# Side-chain changes in a nanobody against a YbjN domain protein

The target is a YbjN domain-containing protein from Avibacterium: MSNQYTAIELKETLLDQGYREVYIFNEDLVVVKAYGRTYLLGLYPDGDIQILYMLKENSPFSLSKINELNSDYRNASFFTGKDDENTLIVQFTITGLGEKLTPRKVVEGLERADAILRSVDFDDLLD

The starting binder is a nanobody (VHH): QVQLQESGGGLVQAGGSLRLSCAASGNIFSIIIMGWYRQAPGKEREFVAAIIFTGSTNYADSVKGRFTISRDNAKNTVYLQMNSLKPEDTAVYYCASWLGDYWGQGTQVTVSS

Co-folded model of the target and the binder:
Amino acid sequence: MSNQYTAIELKETLLDQGYREVYIFNEDLVVVKAYGRTYLLGLYPDGDIQILYMLKENSPFSLSKINELNSDYRNASFFTGKDDENTLIVQFTITGLGEKLTPRKVVEGLERADAILRSVDFDDLLD
Amino acid sequence: QVQLQESGGGLVQAGGSLRLSCAASGNIFSIIIMGWYRQAPGKEREFVAAIIFTGSTNYADSVKGRFTISRDNAKNTVYLQMNSLKPEDTAVYYCASWLGDYWGQGTQVTVSS
């Protein structure tokens, strides 16, 4: 028995929940354009869904400021790209803790991601 | 304002290999997902392969196992390794953003029998 959404199932779920721009990238990844941003939703065998957001700047991000920011959020991680300090990756994971995520939990995860991103001053994170 | 420049096309015999490159410049925030498309004369443009900045990939069924897409984020460059080429792979190959906002000018690949 699998707790993992298929990409098709996740797309149908999000469309049913009112999202309008949901695209299947491959069997493990769905792209959602919502709240003025593009989110990548990764599907994991244990049923977790990882939400990724990427922001690239013309200046490097400050690692010390990113470290301080990470202490403010329990379920978001902020980090630079590998060998690319001009890229900030923000990661949110929705965990079912051994159960399949309900459609409401998926939507709440996206809404929380939006709320967190709205609370961050990204320009302040630059060197 | 993204500029995409393909290179590496050419003439090759069936069974051969080519490697295409796509260099991206300008405002690269729109290149989160990059891909290759192709268009043969008289046919519609078709998807070949795509790659996300994290490395996840997608391939058209017609090229799976023969083509490999990769990217070097530090160089803002995407590659398409094409092996076991067939005459039906003959086309102009375009580098593009996956959702179609930016396109290169194309590079010709011709596979002779």
């Amino acid at each position: 028995m699998s707790n993992q959404y298929t990409a098709i199932e996740l797309k149908e779920t999000l469309l049913d929940q009112g999202y309008r721009e949901v695209y299947i990238f491959n069997e493990d990844l769905v792209v959602v354009k919502a709240y003025g941003r593009t989110y990548l939703l990764g599907l994991y065998p244990d049923g977790d869904i990882q939400i990724l957001y990427m922001l690239k700047e013309n200046s490097p991000f400050s690692l010390s400021k990113i470290n301080e920011l990470n202490s403010d959020y329990r379920n978001a991680s902020f980090f630079t790209g590998k060998d690319d300090e001009n890229t900030l990756i923000v990661q949110f994971t929705i965990t079912g803790l051994g159960e399949k995520l309900t459609p409401r939990k998926v939507v709440e995860g996206l809404e929380r991601a939006d709320a967190i991103l709205r609370s961050v001053d990204f320009d302040d994170l630059l060197d | 304002q993204v500029q995409l420049q393909e290179s590496g096309g050419g003439l090759v015999q069936a069974g051969g290999s080519l490697r295409l490159s796509c260099a991206a410049s300008g405002n690269i925030f729109s290149i989160i997902i990059m891909g290759w498309y192709r268009q043969a004369p008289g046919k519609e443009r078709e998807f070949v392969a795509a790659i996300i900045f994290t490395g996840s990939t997608n391939y058209a069924d017609s090229v799976k196992g023969r083509f490999t897409i990769s990217r070097d984020n530090a160089k803002n460059t995407v590659y398409l390794q094409m092996n076991s080429l067939k005459p039906e792979d003959t086309a102009v190959y375009y580098c593009a953003s996956w959702l179609g906002d930016y396109w290169g000018q194309g590079t010709q690949v011709t596979v002779s029998s």

The site is mostly strand surface, including target Phe25, Val31, Leu40 and Met54, with Lys33 and Lys56 bringing charge. All three nanobody CDR loops touch it. Numbering is sequential along each chain and follows no antibody scheme.

Every structure and every effect on binding here is computed, not measured. Each step modifies the best design so far, called the working design.

## Step 1: Asn58Asp

Problem: In CDR2, Asn58 lies against target Phe25 and hydrogen-bonds to its backbone. What does an acid do here?

Solution: Predicted binding is unchanged, and Asn58 stays. Aspartate keeps the packing but cannot donate a hydrogen bond. That bond and one from binder Ser56 to target Asn26 disappear, while binder Ile33 gains target Leu40.

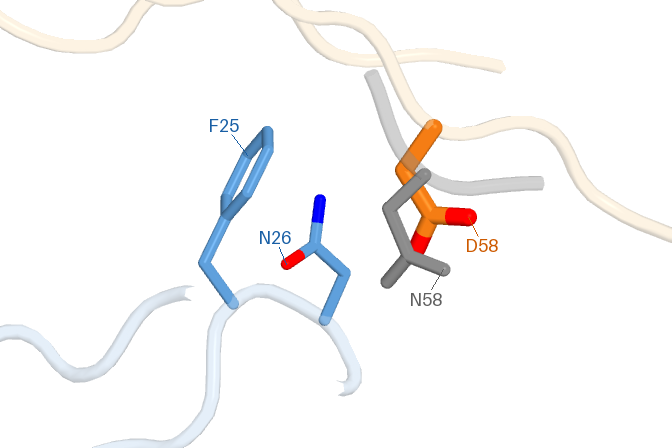
Asn58Asp beside target Phe25 and Asn26, with the old side chain gray, the new one orange and target residues blue. In every panel, a dashed line is a polar contact in that particular model; the discussion ignores those that don't recur across predictions.

## Step 2: Ser56Ala

Problem: Ser56 in CDR2 hydrogen-bonds to target Asn26. Does its hydroxyl matter?

Solution: Computed binding holds level, so serine remains. Alanine only grazes target Phe25 and Leu29, suggesting that the lost bond contributes little.

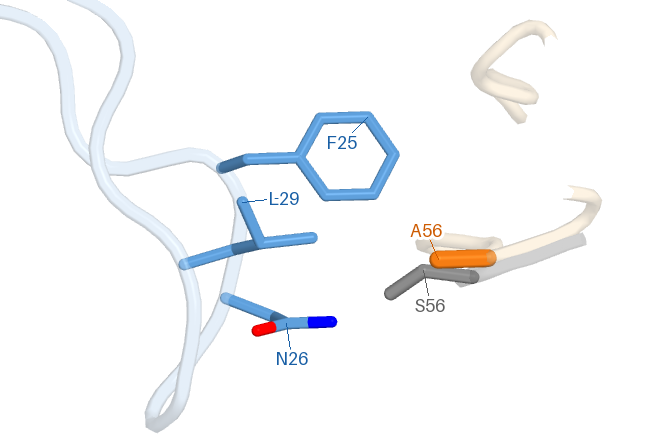
Ser56Ala with target Phe25, Asn26 and Leu29.

## Step 3: Asn58Asp/Asp101Glu

Problem: Binder Asn58 contacts target Phe25, while Asp101 in CDR3 has no steady partner. How do the two changes fare together?

Solution: Predicted affinity increases, and both enter the working design. Glu101 forms a salt bridge with target Lys33, and the same two hydrogen bonds vanish as in step 1. Since Asn58Asp alone is neutral, glutamate's longer reach probably supplies the gain.

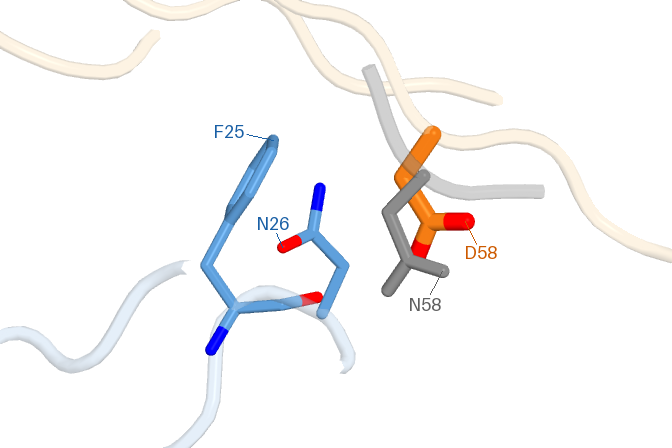
The Asn58Asp change with target Phe25 and Asn26.

## Step 4: Ile32Tyr

Problem: Ile32 in CDR1 now rests on target Thr38 and Leu40. What happens with an aromatic ring?

Solution: Predicted affinity is about the same, and isoleucine stays. Tyrosine keeps both contacts, reaches target Met54 and hydrogen-bonds to the Thr38 backbone, so added contacts do not guarantee a gain.

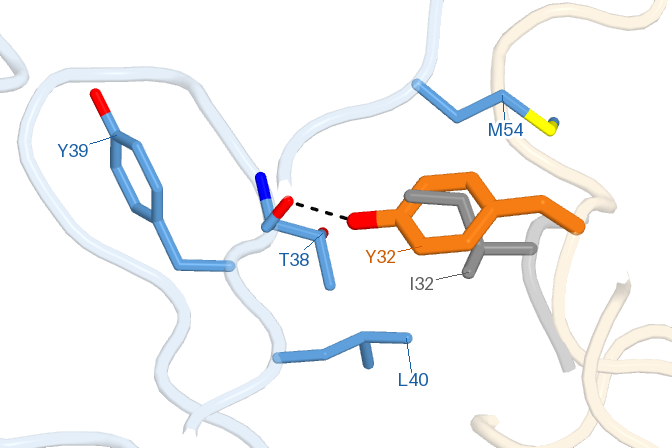
Ile32Tyr with target Thr38, Tyr39, Leu40 and Met54.

## Step 5: Ile52Met

Problem: Ile52 in CDR2 sits against target Phe25 and Leu29. Does a longer, flexible side chain suit it?

Solution: The variant underperforms in silico and is dropped. Its placement is too uncertain to read contacts from, but methionine may be too long for this spot.

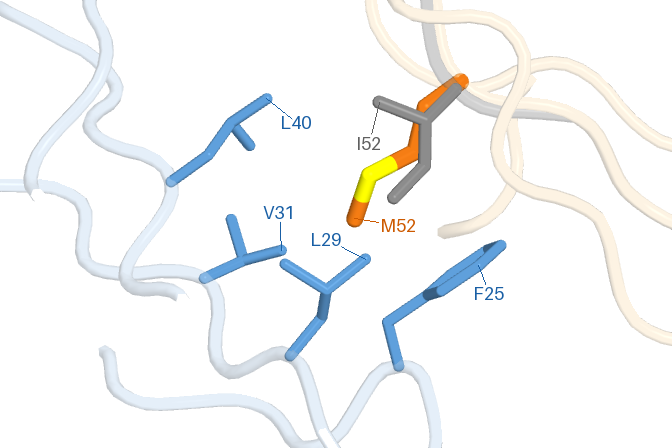
Ile52Met with target Phe25, Leu29, Val31 and Leu40.

## Step 6: Phe53Trp/Thr54Pro

Problem: In CDR2, Phe53 meets target Met54 and Ile89, and Thr54 brushes target Leu52. What follows from a larger ring and a stiffer backbone?

Solution: Computed binding goes down, and neither change is kept. No reliable pose emerges. Crowding by tryptophan or loop distortion by proline could be responsible, and the two cannot be separated.

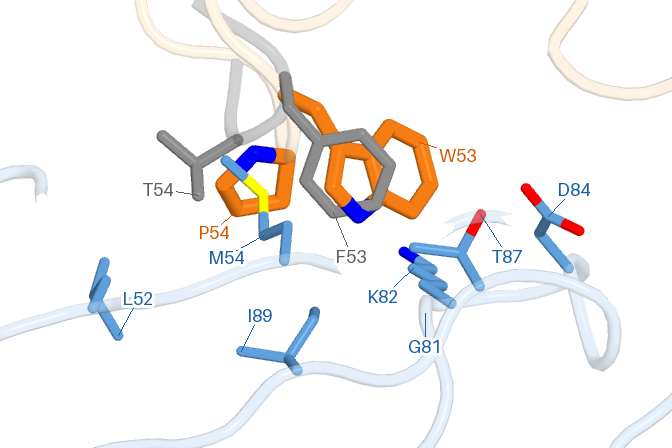
Phe53Trp/Thr54Pro with target residues including Leu52, Met54 and Ile89.

## Step 7: Ser56Trp

Problem: Binder Ser56 now only skims target Phe25, Asn26 and Leu29. How does a large side chain fare?

Solution: Predicted binding is reduced, so serine stays. The model cannot place this variant with confidence; the indole may need more room than this edge offers.

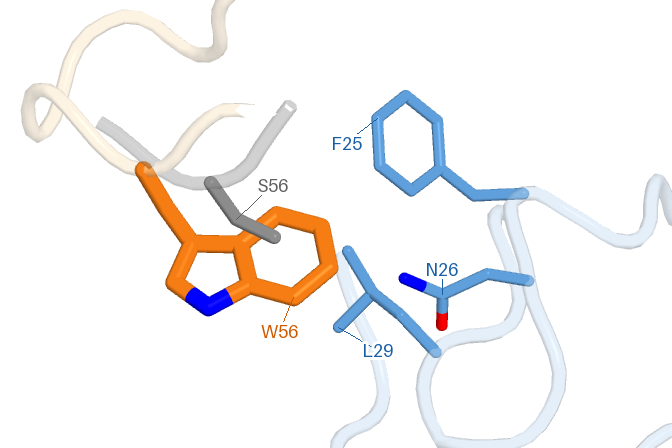
Ser56Trp with target Phe25, Asn26 and Leu29.

## Step 8: Asp58Ser

Problem: Binder Asp58 leans on target Phe25. What does a small hydroxyl do instead?

Solution: Predicted affinity holds steady, and Asp58 remains. Serine restores the hydrogen bond to the Phe25 backbone, and binder Ser56 regains target Asn26, while binder Ile28 loses target Lys56. Again these bonds seem to count for little.

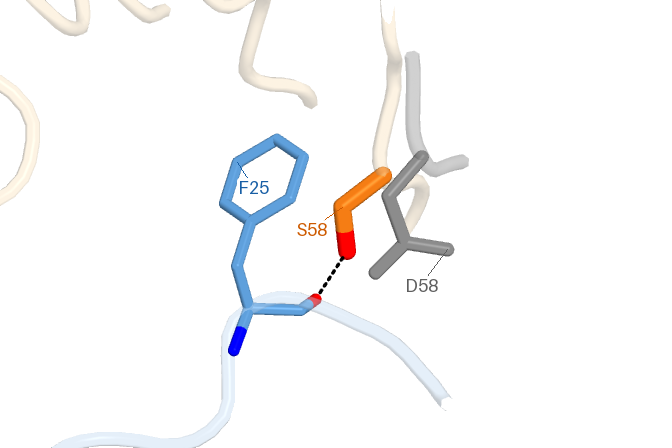
Asp58Ser beside target Phe25.

## Step 9: Phe29Tyr/Glu101Lys

Problem: Phe29 in CDR1 now touches target Tyr53, and binder Glu101 pairs with target Lys33. What do an added hydroxyl and a reversed charge do?

Solution: Predicted affinity decreases sharply, and both are discarded. The pose is uncertain. Replacing a salt bridge with two facing lysines is a plausible cause, though the tyrosine may share the blame.

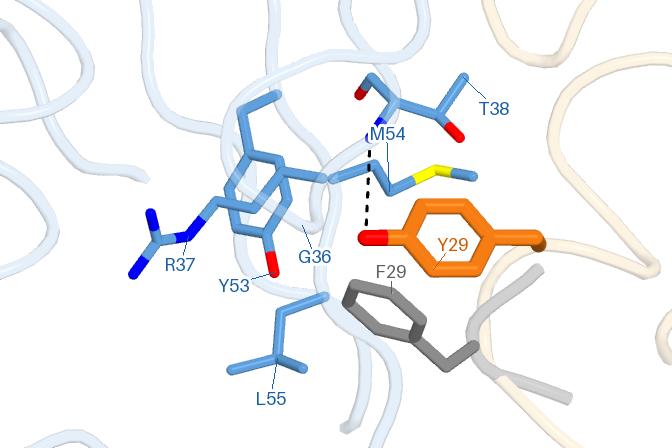
The Phe29Tyr change with target residues including Thr38, Tyr53, Met54 and Leu55.

## Step 10: Ser56Asn

Problem: Binder Ser56 lies at the fringe of target Phe25, Asn26 and Leu29. Does an amide make a difference?

Solution: Predicted binding is unchanged, and serine is retained. Asparagine makes only glancing contact with target Phe25 and Leu29. The position appears indifferent among modest side chains.

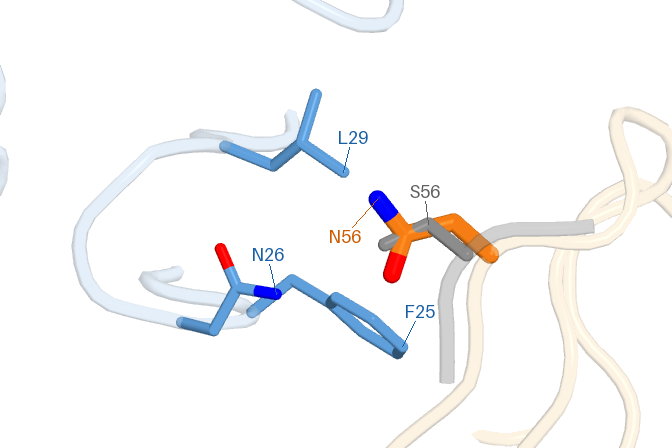
Ser56Asn with target Phe25, Asn26 and Leu29.

## Step 11: Ile52Thr

Problem: Binder Ile52 contacts target Phe25 and Leu29. What about a smaller, more polar branched residue?

Solution: This variant outperforms the working design in silico and replaces it. Threonine keeps target Phe25 and trades Leu29 for Leu40. Given the methionine result, a shorter side chain probably lets the loop sit better.

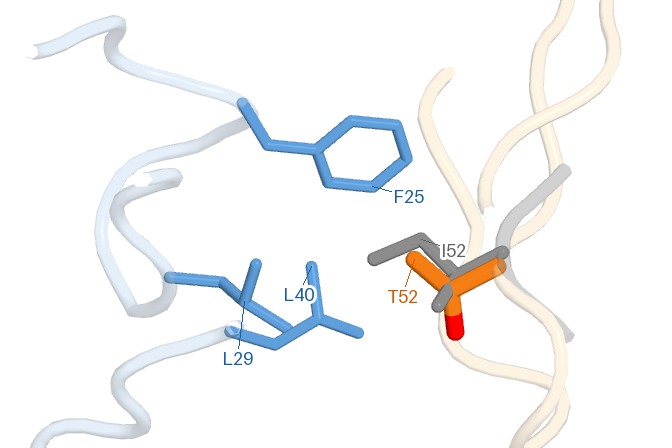
Ile52Thr with target Phe25, Leu29 and Leu40.

## Step 12: Phe29Asn

Problem: Binder Phe29 now makes only faint contact with target Lys56. What happens when an amide replaces the ring?

Solution: Computed binding goes up, and Asn29 is carried forward. It settles against target Leu55 and Lys56 and hydrogen-bonds to the Lys56 backbone, plausibly using an exposed polar group that phenylalanine's ring cannot. Binder Ile32 gains target Met54 and binder Phe53 gains target Leu52, while binder Ile32 and Ile33 lose target Leu40.

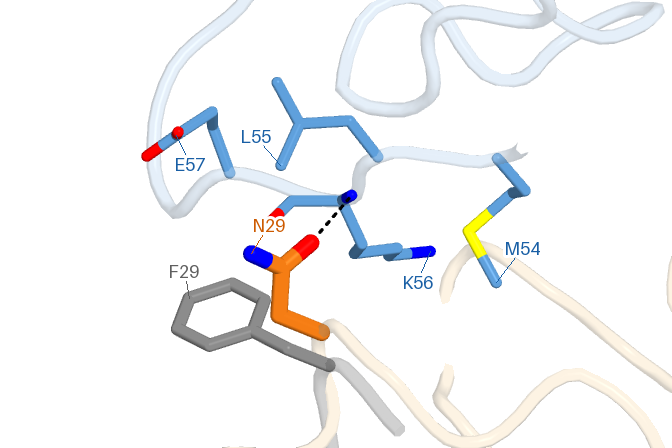
Phe29Asn with target Met54, Leu55, Lys56 and Glu57.

## Step 13: Trp98Met

Problem: Trp98 in CDR3 covers target Tyr23, Ile24, Phe25 and Val31. How does methionine compare?

Solution: Predicted affinity is essentially the same, and tryptophan stays. Methionine meets target Thr38 instead. Binder Ile32, Ile33 and Asp58 pick up target Leu40, Val31 and Asn26 respectively, while binder Phe53 loses target Leu52. This repacking may offset the missing ring.

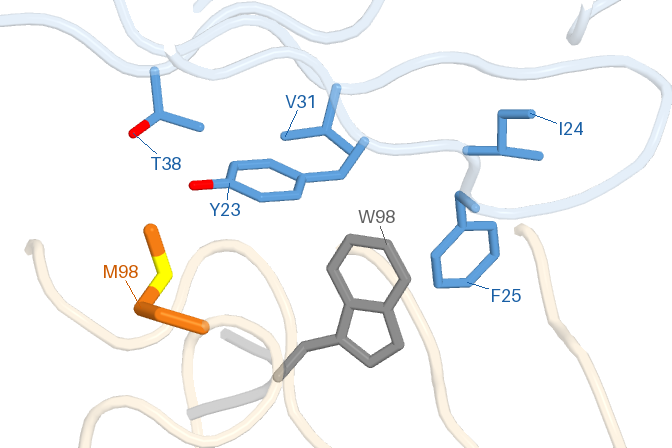
Trp98Met with target Tyr23, Ile24, Phe25, Val31 and Thr38.

## Step 14: Thr52Val

Problem: Binder Thr52 touches target Phe25 and Leu40. What if a methyl replaces its hydroxyl?

Solution: Computed binding stays level, and threonine remains. Valine retains only the contact with target Phe25. The two residues are similar in shape, so compactness seems to matter more than polarity.

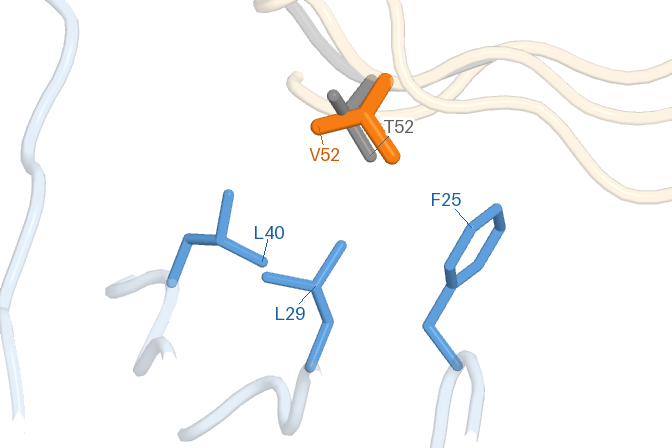
Thr52Val with target Phe25, Leu29 and Leu40.

## Step 15: Ile32Pro

Problem: Binder Ile32 currently lies on target Thr38 and Met54. What does proline do in this loop?

Solution: Predicted binding is improved, and Pro32 joins the working design. It holds target Thr38 and exchanges Met54 for Leu40. Since tyrosine's extra contacts brought nothing, the benefit may come from restraining CDR1.

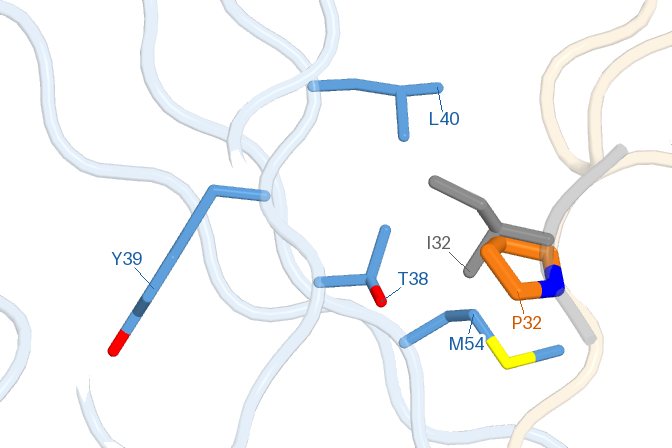
Ile32Pro with target Thr38, Tyr39, Leu40 and Met54.

## Step 16: Ser30Leu

Problem: Ser30 in CDR1 has no steady contact with the target. Does leucine here have any effect?

Solution: Predicted affinity increases, and Leu30 is adopted. It finds no steady partner either, so direct contacts do not explain the gain. Elsewhere, binder Asn29 renews its hydrogen bond to the target Lys56 backbone, which had lapsed, and framework Ala74 reaches target Asp84. Binder Pro32 loses target Leu40, and binder Leu99 loses target Lys33.

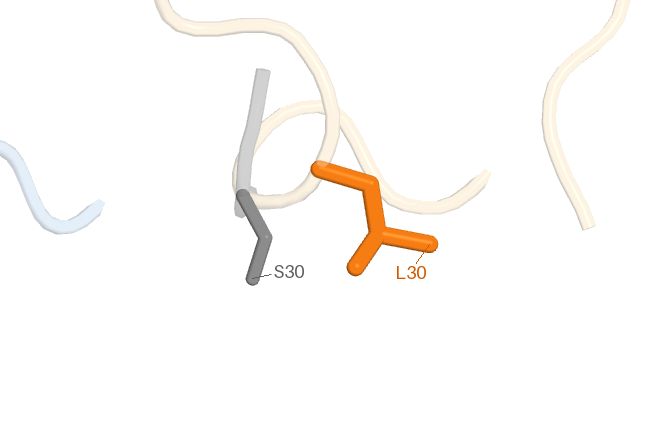
Ser30Leu, with no target residue close enough to be drawn.

## Step 17: Pro32Gly

Problem: Binder Pro32 rests on target Thr38. What happens without a side chain?

Solution: Computed binding goes down steeply, so proline stays. Glycine leaves Thr38 and scarcely reaches target Met54. It probably costs both packing and loop rigidity.

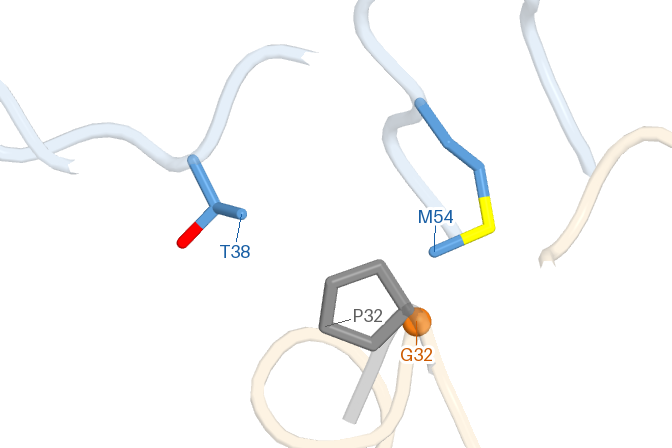
Pro32Gly with target Thr38 and Met54.

## Step 18: Leu99Asn

Problem: Leu99 in CDR3 now lies against target Tyr23. How does a polar residue of similar size fare?

Solution: The variant underperforms in silico by a wide margin and is dropped. Asparagine loses Tyr23 and only brushes target Lys33, suggesting that this position needs a nonpolar surface.

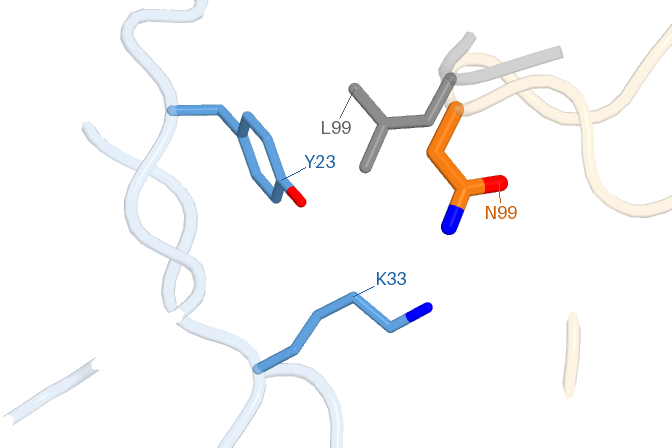
Leu99Asn with target Tyr23 and Lys33.

## The resulting design

The best design comes from step 16 and carries Phe29Asn/Ser30Leu/Ile32Pro/Ile52Thr/Asn58Asp/Asp101Glu: QVQLQESGGGLVQAGGSLRLSCAASGNINLIPIMGWYRQAPGKEREFVAAITFTGSTDYADSVKGRFTISRDNAKNTVYLQMNSLKPEDTAVYYCASWLGEYWGQGTQVTVSS

It far outperforms the starting nanobody in silico, and its interface is modelled with confidence.

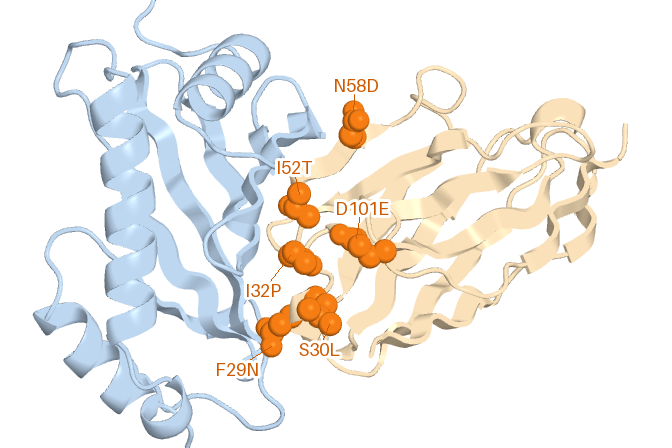
The whole final complex, with the target pale blue, the binder pale orange and side chains that differ from the start as orange spheres.

## What this target wants from a binder

The predictions favor close, largely nonpolar packing on the strand surface. Binder Ile33, Ala50, Thr52 and Trp98 surround target Phe25, and binder Phe53 spans target Leu40, Met54 and Ile89. Position 52 does best with compact threonine or valine, and position 99 with leucine against target Tyr23. Position 98 accepts methionine as well as tryptophan.

In CDR1, they favor proline at 32 against target Thr38, asparagine at 29 and, for unclear reasons, leucine at 30. Asn29 and framework Asn73 and Asn76 all hydrogen-bond to target Lys56. In CDR3, they favor glutamate at 101, long enough to reach target Lys33. Hydrogen bonds from binder positions 56 and 58 appear optional.

The predictions argue against glycine at 32, asparagine at 99, methionine at 52 and tryptophan at 56. They also disfavor Phe53Trp/Thr54Pro and Phe29Tyr/Glu101Lys, though only as pairs.